# Mutating a minibinder against an IS200/IS605 family transposase

One leucine stands out on this target. It sits at the start of a helix, where two helices of the starting binder close around its side chain and a hydrogen bond reaches its backbone. The target is an IS200/IS605 family transposase from a Planctomycetota bacterium, and the binder is a helical miniprotein of 79 residues. All structures and outcomes here are computed rather than measured, so real binding may differ.

Target sequence: MGSTYYSVHVHVIFTCKDRRPLITPDIQSRIHKYISGICRKRDCHLVEGGGVDNHLHLLIGLSMTNAIADLLRDIKANSSRWVHETWPKQEFGWQDGYAAFSVSASMIARTRKYIRNQEEHHKKHSLEDELDGFLKMHGMVLNEDGSVSRAPLPEPDDSAAPDGAQDDGSD

Starting binder: SEEELARELGNMMMEFATMIQQVAQVDANGGDKAALRGYVAKLEDLLARVKASKDTSADHKRLVQLIERFLAVVKRKAQ

Modelled complex:
């Protein structure tokens, strides 16, 4: 690939069965590292993980050799099994399905920030606020007249460096 | 059940969000009219499913309104 810029990233949402708050603090503290391991075994990379008590947000960098559906099936199945094995008496399950959105390389930093701040975002709970949050992380605004405005395309994101301290939302 | 209706509404909102992103991608790639007409058909199907829901919440009314407004814009672009 040399100097060719190529980015295959997806933002994925898994919801707990019936939107129940099944992701306890114990699960929350460990599940992202477990999912990161699944990603690595499939030559993929968990760039950011977050969520609240009833769903996860994952930003995943895909290798060009993996079908996203296969990876997500493995993540759901293996994480569910891992939770049942680790906490055998705890009720847990994922809702069937997932949401997945492509994320351009220039939008990675903004998407990471959205995922890190998930708990605060969901405190405002209206469906429109959730929709606006999803669109904003993809550089979009749905206007009252039904049109969609786009953020200017940012320059390539140099802050993909190992230190994530530089989350620059100043553009 | 109220919980079932809310879950279904959330799923349909995610479908809508996905279509907004996909239409934006078509626009960024030159606005192919045939692709946009395909999304008009998908949005009409989604709108019909949302309207058929028995949900009476403010969130439901708002989602219908947002889909209707976005659909109108996509139809104009698809002409």
């Amino acid at each position: 690939m040399g100097s060719t810029y190529y980015s295959v990233h997806v933002h994925v949402i898994f919801t707990c069965k019936d939107r129940r708050p099944l992701i306890t603090p114990d699960i929350q503290s460990r599940i992202h590292k477990y999912i990161s391991g699944i990603c690595r075994k499939r030559d993929c990379h968990l760039v950011e993980g977050g969520g609240v008590d009833n769903h996860l947000h994952l930003l995943i960098g895909l290798s060009m050799t993996n079908a996203i559906a296969d990876l997500l099936r493995d993540i759901k199945a293996n994480s569910s099994r891992w939770v049942h094995e680790t906490w055998p008496k705890q009720e847990f399950g994922w809702q069937d399905g997932y949401a997945a959105f492509s994320v351009s390389a220039s939008m990675i930093a903004r998407t990471r920030k959205y995922i890190r701040n998930q708990e605060e975002h969901h405190k405002k709970h209206s469906l429109e606020d959730e929709l606006d949050g999803f669109l904003k992380m993809h550089g979009m605004v749905l206007n009252e007249d039904g049109s969609v405005s786009r953020a200017p395309l940012p320059e390539p994101d140099d802050s993909a460096a190992p230190d994530g301290a530089q989350d620059d939302g100043s553009d | 059940s109220e919980e079932e209706l809310a879950r279904e509404l959330g799923n349909m909102m995610m479908e809508f969000a996905t279509m907004i992103q996909q239409v934006a991608q078509v626009d960024a790639n030159g606005g192919d009219k045939a692709a946009l007409r395909g999304y008009v058909a998908k949005l009409e199907d989604l709108l019909a499913r949302v309207k058929a829901s028995k949900d009476t919440s403010a969130d439901h009314k708002r989602l219908v309104q947002l889909i209707e407004r976005f659909l109108a814009v996509v139809k104009r672009k698809a002409q």

That leucine is the target's Leu127. The binder's first helix runs from it across a hydrophobic target surface that includes Leu131, Phe134, Leu135 and Met140. The third helix meets the target's Leu142 and Val148, along with the acidic Glu128 and Glu144. Every mutation is made in the binder, on the best design so far.

## Round 1: histidine in place of Leu63

Would histidine in place of Leu63 be expected to raise or lower binding relative to the starting design? Lower it, most likely, and by a lot. Leu63, in the third helix, rests against the target's Leu127, whereas the variant cannot be placed reliably on the target. A polar ring probably suits this hydrophobic contact poorly, and leucine stays.

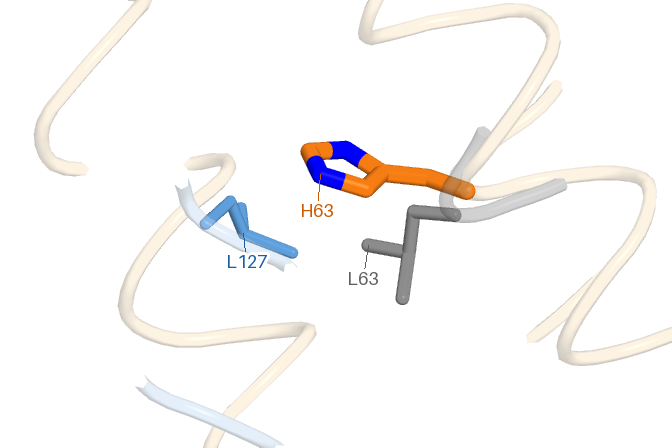
Histidine (orange) in place of Leu63 (gray) beside the target's Leu127 (blue), with the variant laid onto the earlier pose. In every panel, a dashed line is a polar contact in that particular model; the text counts only contacts that most of the models share.

## Round 2: glutamine in place of Phe70

How should glutamine in place of Phe70 rank against the best design so far? About level in predicted binding, so it is not kept. The third-helix ring lies on the target's Leu142 and Val148, which glutamine only grazes. Meanwhile the binder's Ile20 picks up Leu142 and its Asn11 hydrogen-bonds to the target's Asn54, perhaps offsetting the loss.

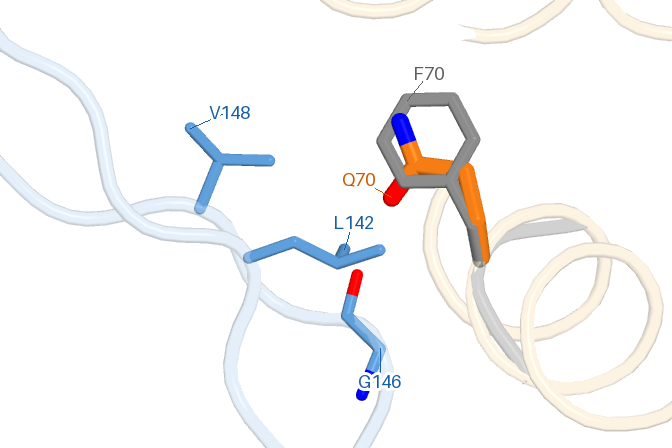
Glutamine in place of Phe70 near the target's Leu142, Gly146 and Val148, with the old binder laid onto the new pose.

## Round 3: lysine in place of Arg69

Does lysine in place of Arg69 hurt or help predicted binding? Neither, and arginine stays. From the third helix, both side chains form a salt bridge with the target's Glu144 and hydrogen-bond to its backbone. One long, positive side chain apparently stands in for the other.

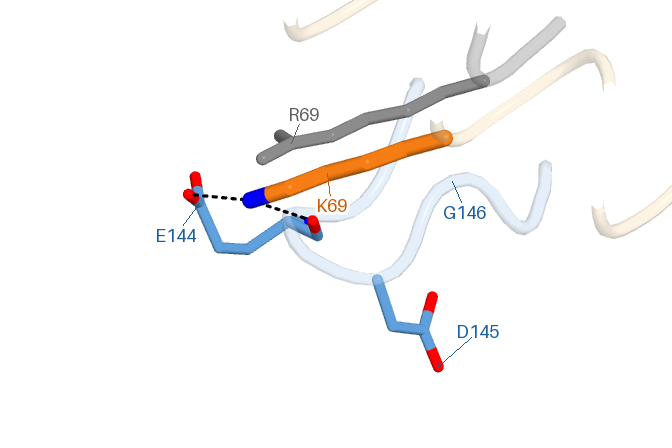
Lysine in place of Arg69 beside the target's Glu144, Asp145 and Gly146.

## Round 4: isoleucine in place of Met13

Would isoleucine in place of Met13 raise or lower binding? It is expected to leave binding about unchanged, and is not carried forward. In the first helix, methionine touches the target's Leu127, Glu130 and Leu131. The shorter isoleucine keeps both leucines, which may be what matters, although the binder's Leu9 slips off Leu127.

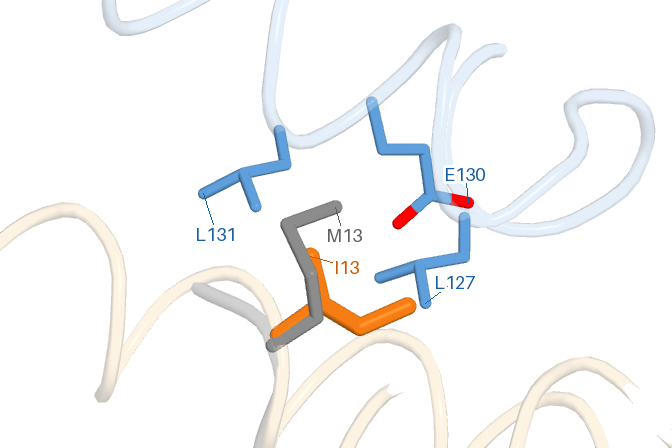
Isoleucine in place of Met13 near the target's Leu127, Glu130 and Leu131, with the old binder laid onto the new pose.

## Round 5: lysine in place of Ile20

Where should lysine in place of Ile20 rank in predicted binding? Far below the best design so far, so it is dropped. Ile20 nestles from the first helix among the target's Leu135, Met140 and Val148. With lysine, no dependable complex emerges, plausibly because a long, charged side chain does not fit that greasy hollow.

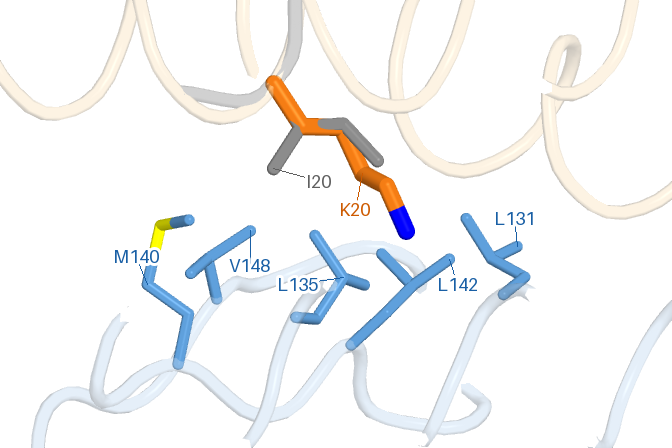
Lysine in place of Ile20, laid onto the earlier pose near the target's Leu135, Met140 and Val148.

## Round 6: lysine in place of Ala17

Is lysine in place of Ala17 predicted to hurt or help binding? It hurts badly, and alanine stays. This first-helix alanine only brushes the target's Phe101, Leu131 and Leu135, yet the variant has no convincing position on the target. Light contact need not mean spare room, and lysine may be too large here.

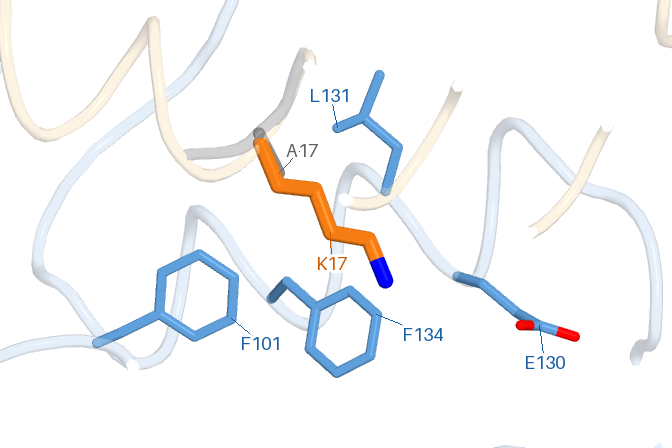
Lysine in place of Ala17, laid onto the earlier pose near the target's Phe101, Leu131 and Phe134.

## Round 7: isoleucine in place of Leu9, phenylalanine in place of Ala28

Would isoleucine in place of Leu9, with phenylalanine in place of Ala28, be expected to raise or lower binding? Probably neither, so both are set aside. Position 9 loosens its contact with the target's Leu127, while the new ring farther along the first helix settles on the target's Arg150. These effects may cancel, or both may be small.

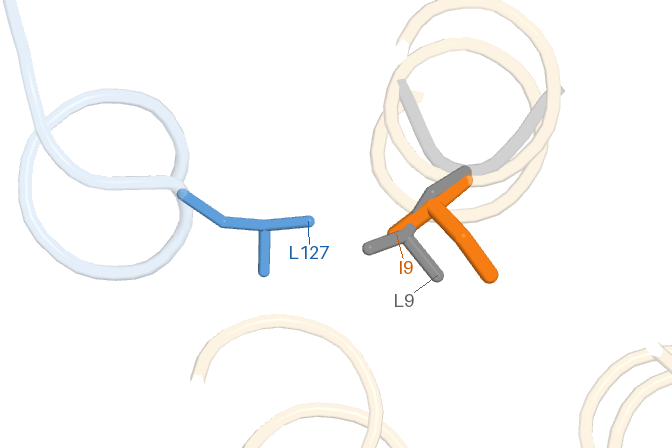
Isoleucine in place of Leu9 beside the target's Leu127, with the old binder laid onto the new pose.

## Round 8: arginine in place of Gly10

How should arginine in place of Gly10 rank against the best design so far? Above it in predicted binding, and the mutation is carried forward. Glycine makes no lasting contact from this first-helix position. Arginine lies against the target's His122, hydrogen-bonds to the backbones of His122 and His125, and forms a salt bridge with Glu130. Its reach and charge seem to engage an unused polar patch, and replacing glycine may also steady the helix.

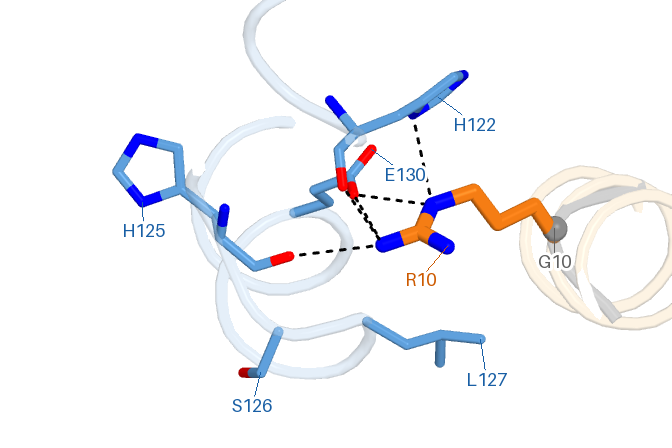
Arginine in place of Gly10 near the target's His122, His125 and Glu130, with the old binder laid onto the new pose.

## Round 9: glutamine in place of Ala17, glutamate in place of Asp59

Do glutamine in place of Ala17 and glutamate in place of Asp59 hurt or help predicted binding? Together they hurt greatly, and neither is kept. Ala17 now rests on the target's Phe134, as does glutamine. In the third helix, glutamate preserves aspartate's hydrogen bond to the backbone of the target's Leu127. The binder's Met14 loses Phe134 and its Leu66 loses the target's Glu128, but the contacts hardly explain so large a drop.

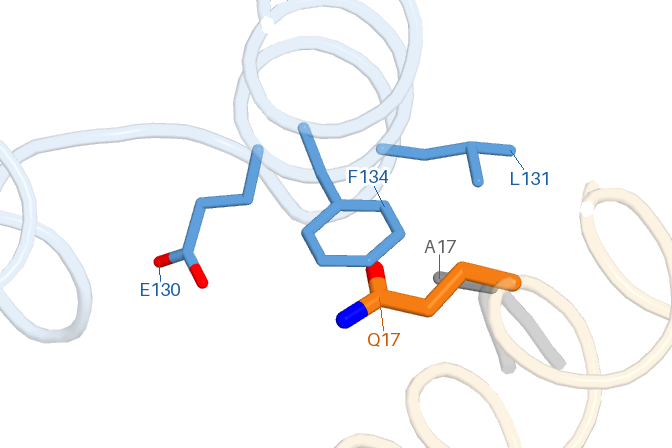
Glutamine in place of Ala17 beside the target's Glu130, Leu131 and Phe134.

## Round 10: tyrosine in place of Leu9, threonine in place of Ala17

Would tyrosine in place of Leu9, with threonine in place of Ala17, raise or lower binding? Lower it sharply, the prediction says, so both are discarded. The original residues touch the target's Leu127 and Phe134 respectively, while the variant's placement is uncertain. Either larger side chain could crowd the interface.

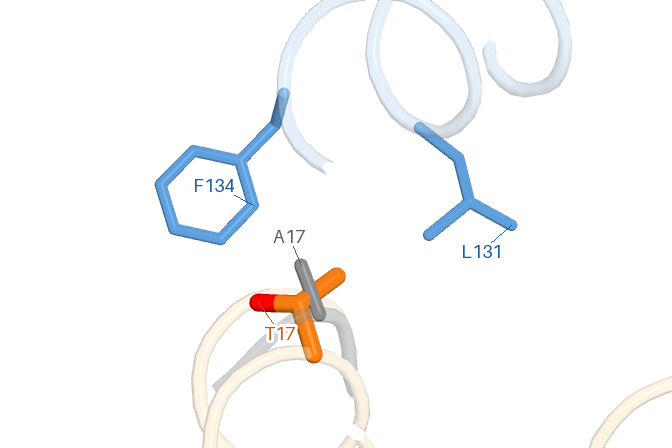
Threonine in place of Ala17 beside the target's Leu131 and Phe134.

## Round 11: tyrosine in place of Ile20

Where should tyrosine in place of Ile20 rank in predicted binding? Far below the best design so far, and isoleucine stays. Its fit among the target's Leu135, Met140 and Val148 gives way to a complex that cannot be modelled with confidence. The ring's bulk or its polar hydroxyl could be responsible.

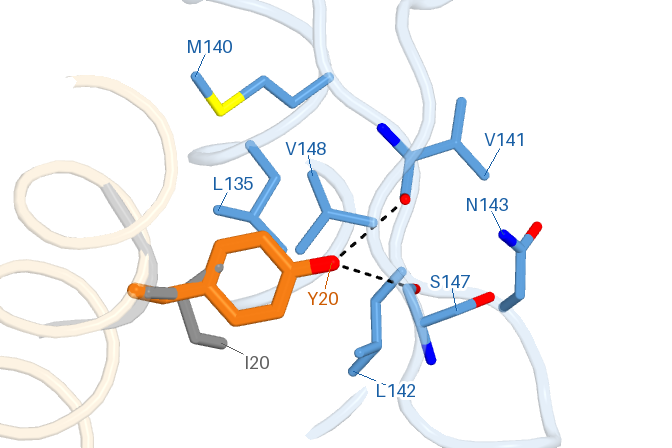
Tyrosine in place of Ile20 near the target's Leu135, Met140, Leu142 and Val148.

## Round 12: tyrosine in place of Met13, asparagine in place of Arg62

Are tyrosine in place of Met13 and asparagine in place of Arg62 expected to hurt or help binding? The pair hurts and is dropped. Tyrosine keeps the target's Leu127 and Leu131 and adds Glu128. In the third helix, however, asparagine gives up arginine's salt bridges to the target's Glu128 and Glu144, and the binder's Arg69 also loses its bridge to Glu144. Lost charge pairing is a plausible cause, though tyrosine may contribute.

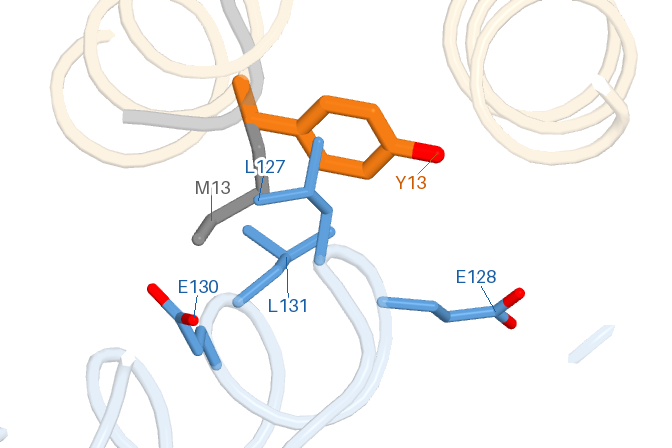
Tyrosine in place of Met13 beside the target's Leu127, Glu128, Glu130 and Leu131.

## Round 13: phenylalanine in place of Ile20

Would phenylalanine in place of Ile20 be expected to raise or lower binding? Most likely lower it steeply, so it is not kept. Where isoleucine sits against the target's Leu135, Met140 and Val148, phenylalanine yields no trustworthy arrangement. It has neither charge nor hydroxyl, which points to size and shape as the problem it shares with lysine and tyrosine.

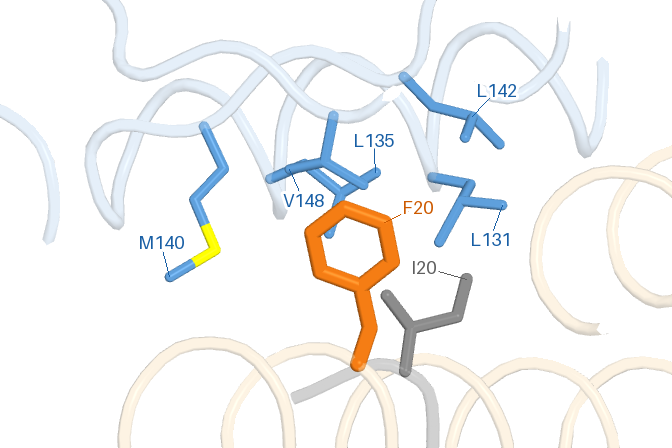
Phenylalanine in place of Ile20 near the target's Leu135, Met140, Leu142 and Val148.

## Round 14: isoleucine in place of Thr18, valine in place of Gln21

How should isoleucine in place of Thr18, with valine in place of Gln21, rank in predicted binding? Above the best design so far, and both first-helix mutations are carried forward. Threonine only skims the target's Ala99 and Phe101, whereas isoleucine reaches the target's Ile13. Valine keeps glutamine's contacts with the target's Phe101 and Met140 but lets go of His138. Nonpolar side chains probably suit this hydrophobic surface better, though neither mutation can be credited alone.

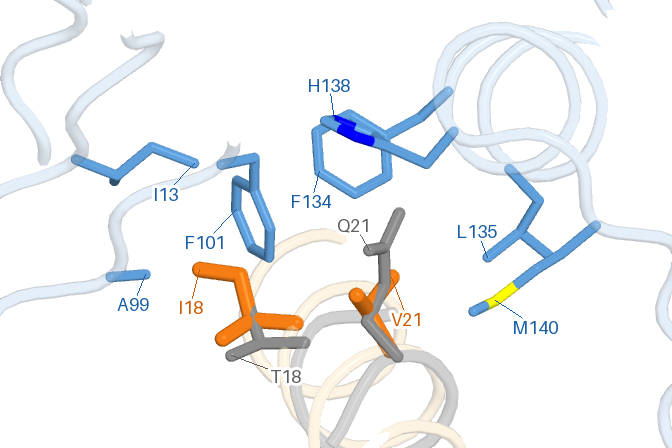
Isoleucine in place of Thr18 and valine in place of Gln21 near the target's Ile13, Phe101 and Met140.

## Round 15: threonine in place of Arg10, histidine in place of Asn11

Do threonine in place of Arg10 and histidine in place of Asn11 hurt or help predicted binding? Together they hurt, and both are set aside. Threonine still touches the target's His122 but lacks arginine's backbone hydrogen bonds and its salt bridge to Glu130. Histidine stays against the target's Asn54 without asparagine's hydrogen bonds to Asp53 and Asn54. Either loss of polar contacts could account for the decline.

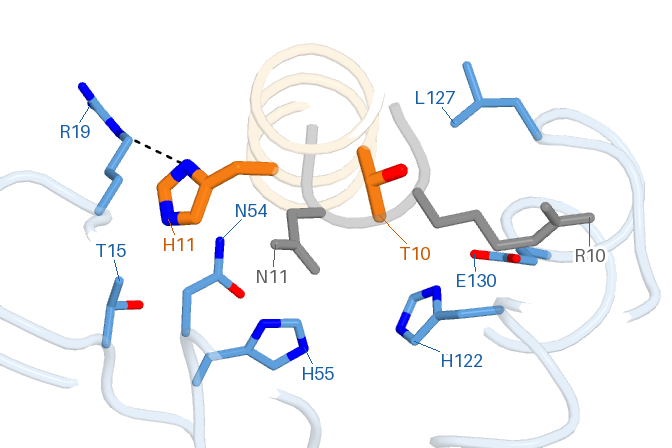
Threonine in place of Arg10 and histidine in place of Asn11 near the target's Asn54, His122 and Glu130.

## Round 16: phenylalanine in place of Val21

Would phenylalanine in place of Val21 be expected to raise or lower binding? Raise it, most likely, and by a lot, so it is carried forward. Valine touches the target's Phe101 and Met140, and the ring adds Phe134, Leu135 and His138. The binder's Ile18 also shifts from the target's Ile13 onto Phe101 and Phe134. Phenylalanine appears to fill a partly aromatic pocket that valine and glutamine occupy less well.

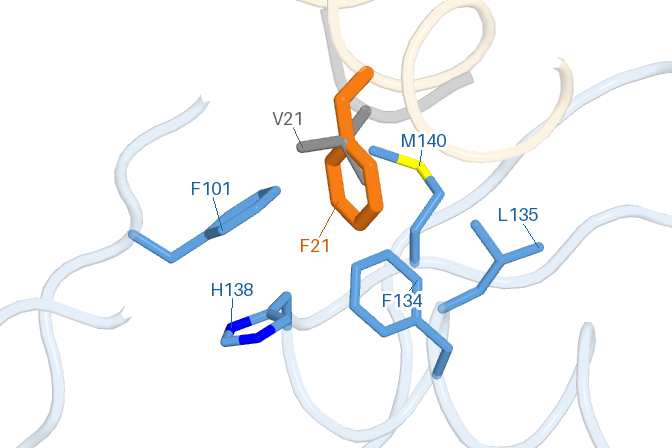
Phenylalanine in place of Val21 among the target's Phe101, Phe134, Leu135, His138 and Met140.

## Round 17: serine in place of Arg69

Where should serine in place of Arg69 rank against the best design so far? About level in predicted binding, and arginine stays. The short serine scarcely reaches the target's Glu144, losing both the salt bridge and the backbone hydrogen bond. These evidently count for little, perhaps because water competes for them.

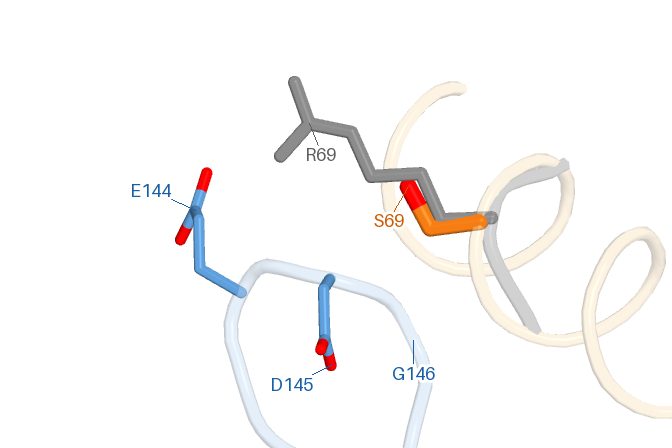
Serine in place of Arg69 beside the target's Glu144, Asp145 and Gly146.

## The resulting design

The best design overall comes from round 16, and it is predicted to bind far better than the start. It carries arginine in place of Gly10, isoleucine in place of Thr18 and phenylalanine in place of Gln21.

Final binder: SEEELARELRNMMMEFAIMIFQVAQVDANGGDKAALRGYVAKLEDLLARVKASKDTSADHKRLVQLIERFLAVVKRKAQ

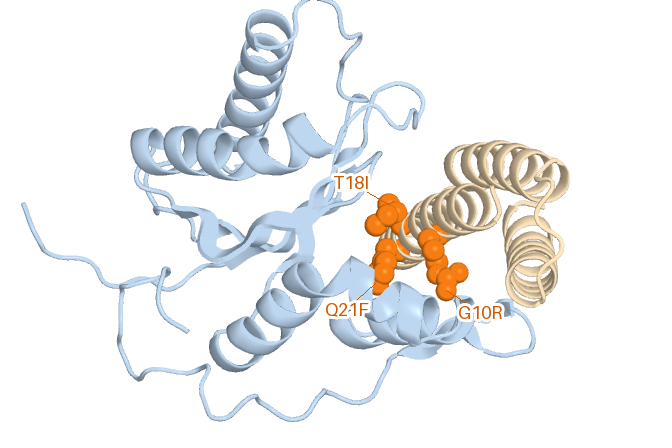
The final complex, with the target pale blue, the binder pale orange and the side chains that differ from the start as orange spheres.

## What does this target want from a binder?

The predictions favor a hydrophobic first helix with each side chain sized to its place. That means phenylalanine at binder position 21, against the target's Phe101 and Phe134, and isoleucine at 20, where lysine and aromatic rings fare badly. Isoleucine at 18 suits this pattern, though it is never tested alone. Alanine is safest at 17, since every variant that enlarges it falls far behind, while 13 accepts methionine or isoleucine.

Around that core, the predictions favor arginine at binder position 10, reaching the target's Glu130 and nearby backbone, and leucine rather than histidine at 63, against the target's Leu127. The binder's Asn11 and Arg62 look worth keeping, on the evidence of paired mutations only. Its positions 69 and 70 are more forgiving, so a visible contact is not always a necessary one.